Scientist: The target is a MarR family DNA-binding transcriptional regulator from Actinomycetes, with this sequence: MLQKNTTKRIGYWLLHLHQQFDAATGALLHEQRLTRRDWQILHALQIGLGSVAELDAAFAPFLVADGARTYQPIVDDFTARGWVESAGAALRLTAAGEAAHERAEALVNAHADDSLRGITEEEFLAANAVLAKISANIDTD

The starting minibinder has 65 residues: MKELSKERLKELLLKYIERKGLKNREDVLIDIAFNGIDNPYIVEAYRTLSDEEIDNILKKVEEKR

Where do they meet?

Colleague: The binder's opening loop and first helix lie against the target's Gln46 to Leu49 stretch and the helix bearing Glu54. Its second helix runs from target Leu125 and Phe124 across to Trp39 and Gln40, and its third begins at a hydrophobic patch around target Phe59. All structures and effects here are model-based predictions, untested by experiment. Each mutant is made from, and compared with, the best design so far, called the template.

Scientist: What does Y16V do in the binder's first helix?

Colleague: Predicted binding is about the same, so the template stays. Valine rests against target Ile47 as tyrosine does, while binder Arg19 rearranges its hydrogen bonds. The large ring seems dispensable in this setting.

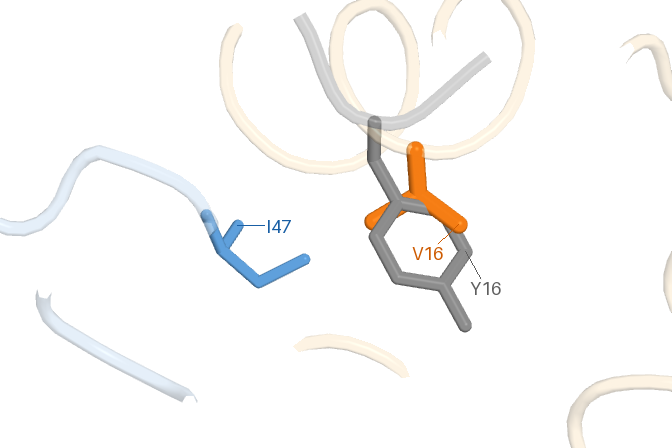
Y16V beside target Ile47, with the old side chain gray, the new one orange and the target's residues blue. These views use one predicted model apiece and draw its polar contacts as dashes; some don't hold up in repeat predictions, and the text doesn't count them.

Scientist: And F34K, in the second helix?

Colleague: It is predicted to improve binding and becomes the template. Like phenylalanine, lysine lies against target Leu116 and Phe124. Its hydrocarbon stem may replace the ring while its charge suits the acidic neighborhood, though the unchanged contacts don't establish that.

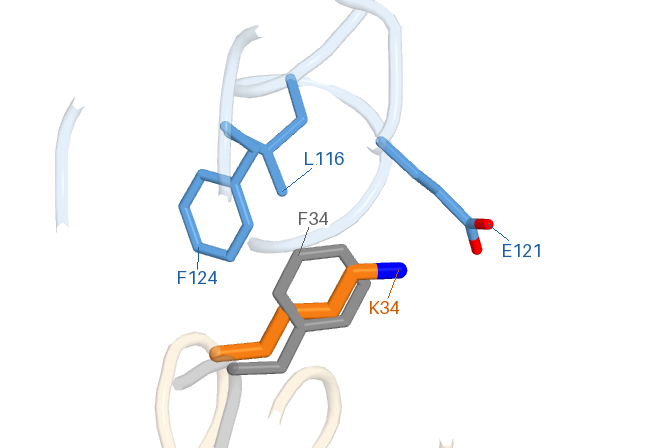
F34K with target Leu116, Glu121 and Phe124.

Scientist: What about K15R, in the first helix?

Colleague: Predicted binding hardly moves, and Lys15 stays. Lysine only grazes target Ile47 and Gly48, whereas arginine hydrogen-bonds to the Gly48 backbone. Such a peripheral bond may gain little over bonding to water.

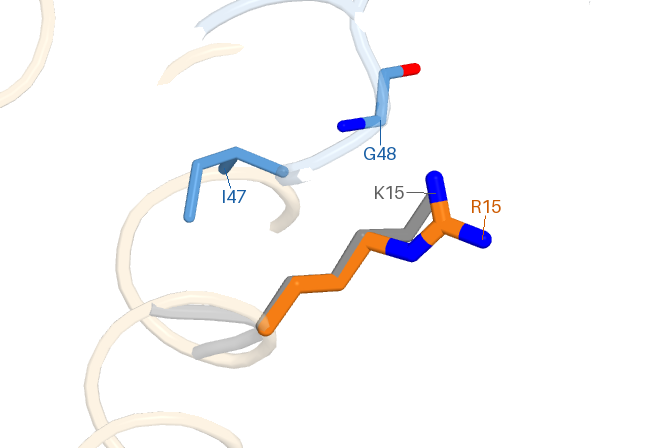
K15R near target Ile47 and Gly48.

Scientist: How does Y41F fare, in the third helix?

Colleague: It is a poorer predicted binder and is dropped. Phenylalanine keeps tyrosine's contacts with target Ala44, Leu49, Ala58 and Phe59, and adds Ile47, while binder Asp38 loses its hold on target Gln40. Removing the hydroxyl may shift how the binder sits, but the contacts give no clear cause.

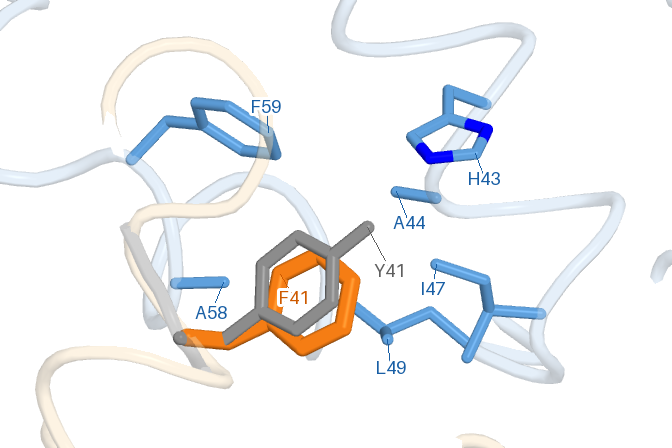
Y41F among target Ala44, Ile47, Leu49, Ala58 and Phe59.

Scientist: What happens with N35Y, in the second helix?

Colleague: This substitution is predicted to boost binding, and joins Lys34 in the template. Asparagine has no lasting contact with the target, but tyrosine reaches its Asn109 and Ala112. The larger side chain probably helps by covering previously unused surface.

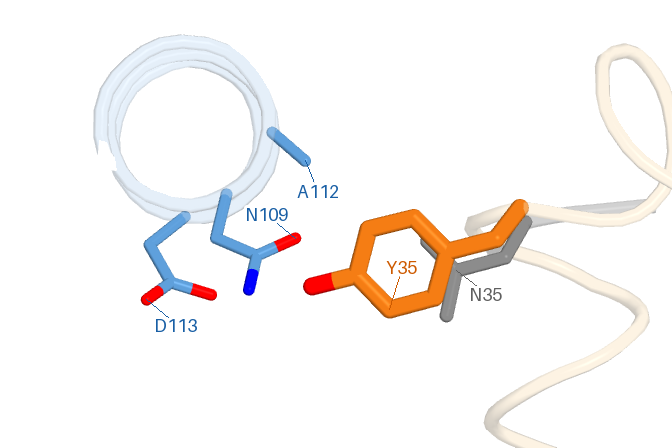
N35Y with target Asn109, Ala112 and Asp113.

Scientist: And R19Y, back in the first helix?

Colleague: That mutant is a far better predicted binder and becomes the template. Arginine lies against target Gln46 and Ile47 and hydrogen-bonds to their backbone. Tyrosine gives up those bonds, keeps the packing, and both touches and hydrogen-bonds to target Glu105. A rigid ring with a polar tip seems well suited to bridging these target helices.

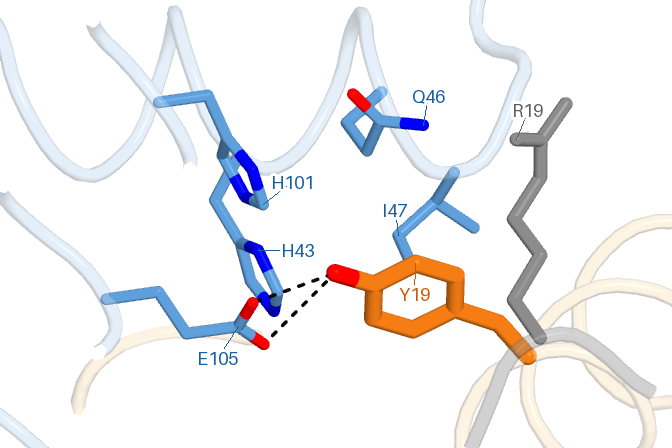
R19Y among target His43, Gln46, Ile47, His101 and Glu105.

Scientist: What does N39S do, in the loop before the third helix?

Colleague: It leaves predicted binding much as it is, so Asn39 remains. The shorter serine loses the hydrogen bond to target His43, and binder Asp38 lets go of target Gln40. Binder Tyr35 gains a bond to target Asp113, which may compensate, or the lost bonds may simply matter little.

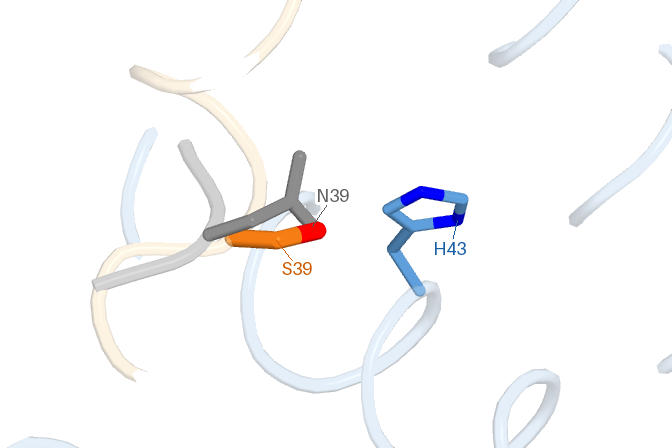
N39S beside target His43.

Scientist: How about K2A, in the opening loop?

Colleague: No real change in binding is predicted, and it isn't adopted. Both side chains merely brush target Ala57, so trimming the lysine probably removes little of use.

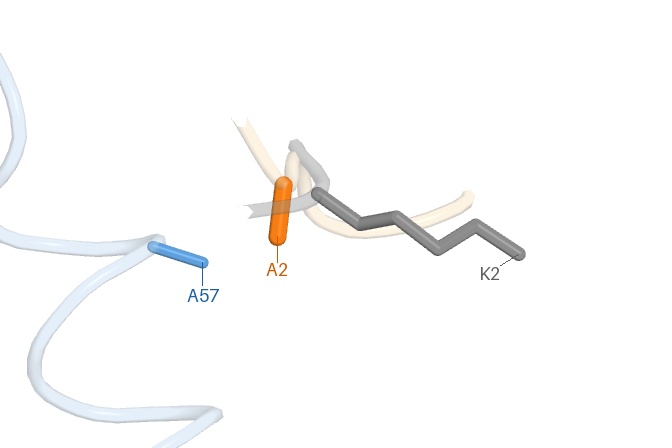
K2A near target Ala57.

Scientist: What follows from Y19K?

Colleague: It is predicted to impair binding severely, so Tyr19 stays. Lysine still lies along target Gln46 and Ile47 and hydrogen-bonds to Gln46, but loses Glu105 despite their opposite charges. Binder Tyr35 also slips off target Ala112. Since neither lysine nor arginine engages Glu105, shape and hydroxyl placement appear to matter more here than positive charge.

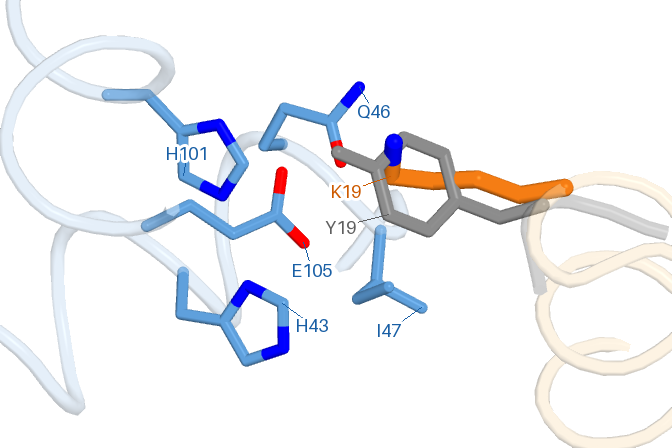
Y19K with target Gln46, Ile47 and Glu105.

Scientist: And Y41M, at the hydrophobic patch?

Colleague: This is a much poorer predicted binder, and is discarded. Methionine touches target Ala44, Ile47 and Leu49 but misses Ala58 and Phe59, suggesting that a flexible chain cannot fill the ring's space. The template's salt bridge from binder Lys34 to target Asp113 also goes, as does binder Asp38's contact with target Gln40.

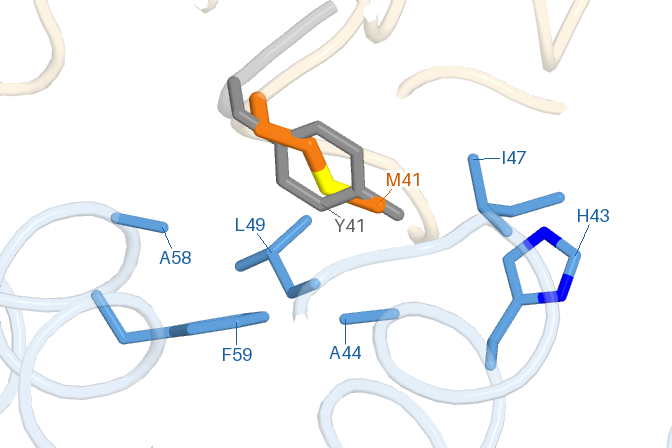
Y41M among target Ala44, Ile47, Leu49, Ala58 and Phe59.

Scientist: What about Y16F?

Colleague: It is predicted to diminish binding, so Tyr16 is kept. Either ring rests on target Ile47, and binder Tyr35 even gains a hydrogen bond to target Asp113, so the contacts don't explain the decline. Valine also lacks the hydroxyl and is tolerated, although on an earlier template.

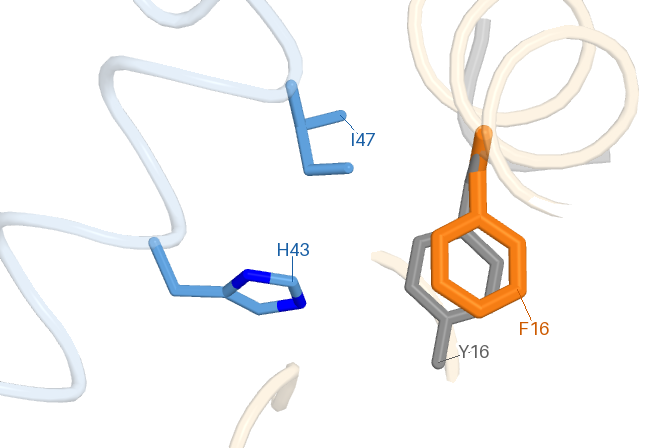
Y16F beside target His43 and Ile47.

Scientist: How does L12I fare, in the same helix?

Colleague: Predicted binding is essentially level, and Leu12 stays. Both isomers meet target Leu49, so either hydrophobic shape seems adequate. The bond from binder Asn39 to target His43 disappears, again without evident cost.

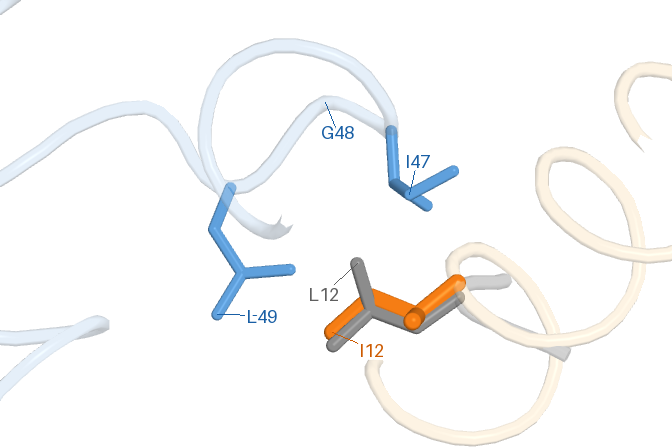
L12I with target Ile47, Gly48 and Leu49.

Scientist: What does Y41D do?

Colleague: It is predicted to diminish binding sharply, and is rejected. Of tyrosine's partners on the target, aspartate retains only Leu49. Contacts shift elsewhere too, with binder Tyr19 leaving target Gln46. A short, charged side chain probably leaves the patch unfilled and is costly to remove from water.

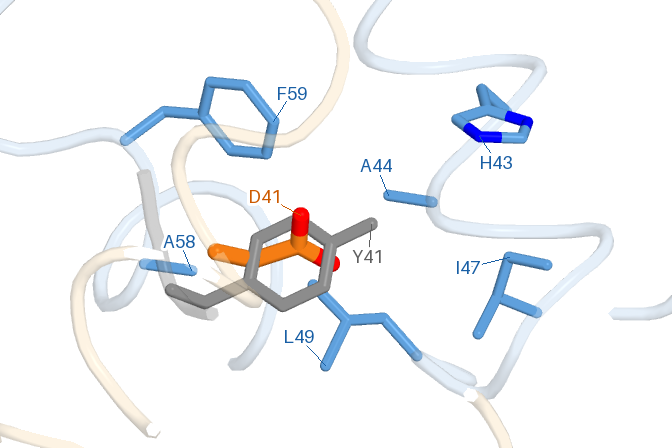
Y41D among target Ala44, Leu49, Ala58 and Phe59.

Scientist: And K15Y?

Colleague: The mutant is a poorer predicted binder, so the template keeps lysine. Tyrosine only skims target Ile47 and loses lysine's faint contact with Gly48. The ring finds no new surface, but so small a difference leaves the cause unclear.

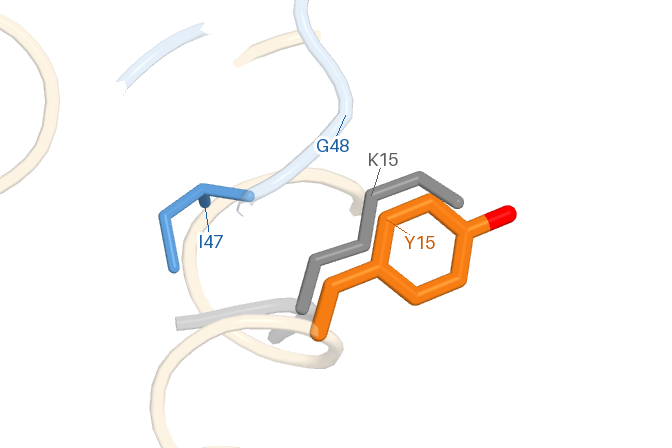
K15Y near target Ile47 and Gly48.

Scientist: What about E3V, in the opening loop?

Colleague: Binding is predicted to be about the same, and Glu3 remains. Glutamate and valine both scarcely reach target Ala57, which may be why exchanging a charge for a hydrophobic group matters so little.

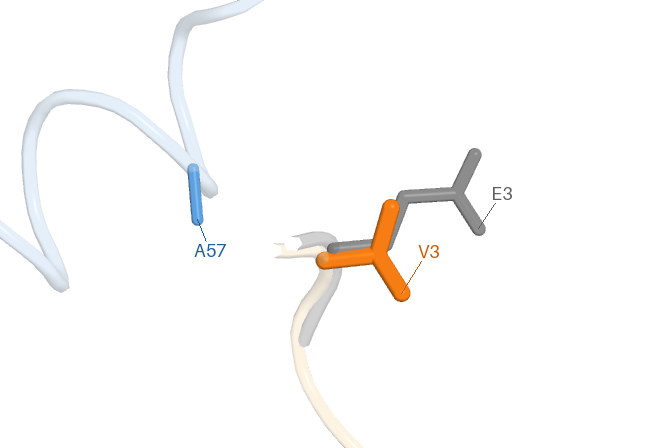
E3V near target Ala57.

Scientist: How does I37M do, in the second helix?

Colleague: It is a comparable predicted binder and isn't carried forward. In this template, isoleucine makes only glancing contact with target Arg36, Gln40 and Phe62. Methionine shows a backbone hydrogen bond to Gln40, but its side chain gains no firm packing.

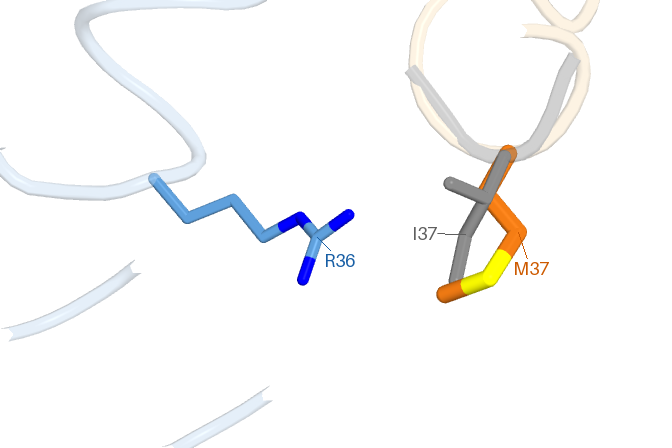
I37M beside target Arg36.

Scientist: And R8E, in the first helix?

Colleague: That is predicted to impair binding greatly, so Arg8 stays. Arginine forms a salt bridge with target Glu54 and a hydrogen bond to the Gly48 backbone, while glutamate holds no stable contact. Binder Leu4 also parts from Glu54, and binder Asp38 from target Gln40. Reversing the charge probably turns an anchoring attraction into repulsion.

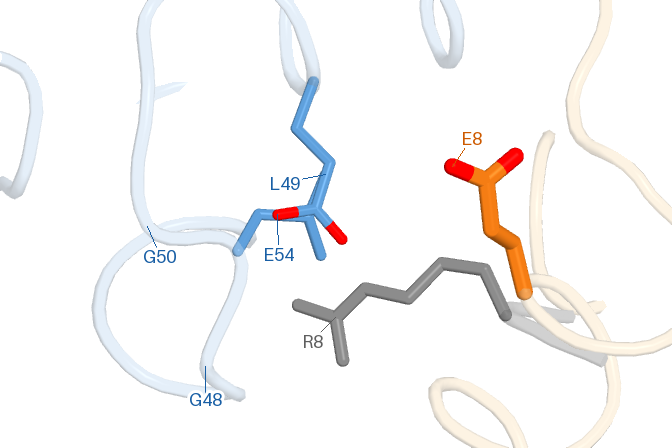
R8E with target Gly48, Leu49, Gly50 and Glu54.

Scientist: Which design comes out best overall?

Colleague: F34K+N35Y+R19Y is a far better predicted binder than the starting design, with a confidently modelled interface. Its sequence is: MKELSKERLKELLLKYIEYKGLKNREDVLIDIAKYGIDNPYIVEAYRTLSDEEIDNILKKVEEKR

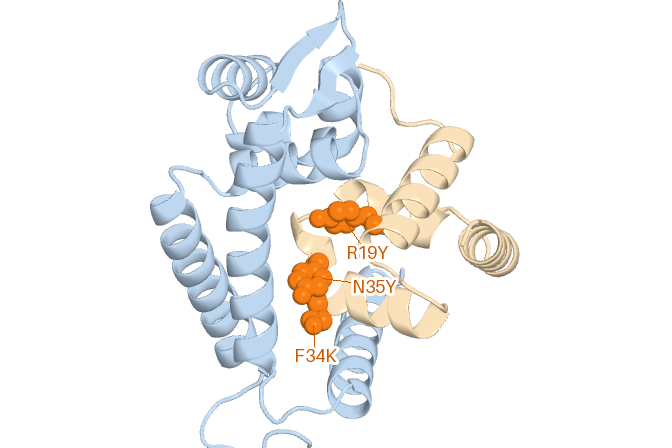
The final complex, with the target pale blue, the binder pale orange and the side chains of F34K+N35Y+R19Y as orange spheres.

Scientist: So what does this target want from a binder?

Colleague: The predictions most strongly favor Arg8, Tyr19 and Tyr41 on the binder. Position 8 calls for a positive hydrogen-bond donor facing target Glu54 and Gly48. Position 19 favors a ring that lies on target Gln46 and Ile47 and offers a hydroxyl to Glu105. Position 41 favors tyrosine across target Ala44, Leu49, Ala58 and Phe59, where even phenylalanine falls short.

In the binder's second helix, they favor Lys34, whose stem covers target Leu116 and Phe124 and whose tip pairs with Asp113 in the final design, and Tyr35 against target Ala112. Leucine or isoleucine serves at binder position 12, and positions 2, 3, 37 and 39 tolerate the substitutions tried.

Scientist: And what should a designer avoid?

Colleague: The predictions disfavor an acid at binder position 8 or 41, and flexible chains in place of the rings at 19 and 41. They also count against tyrosine at 15 and phenylalanine at 16, for less evident reasons. An extra hydrogen bond alone, as with Arg15, is no assurance of better predicted binding.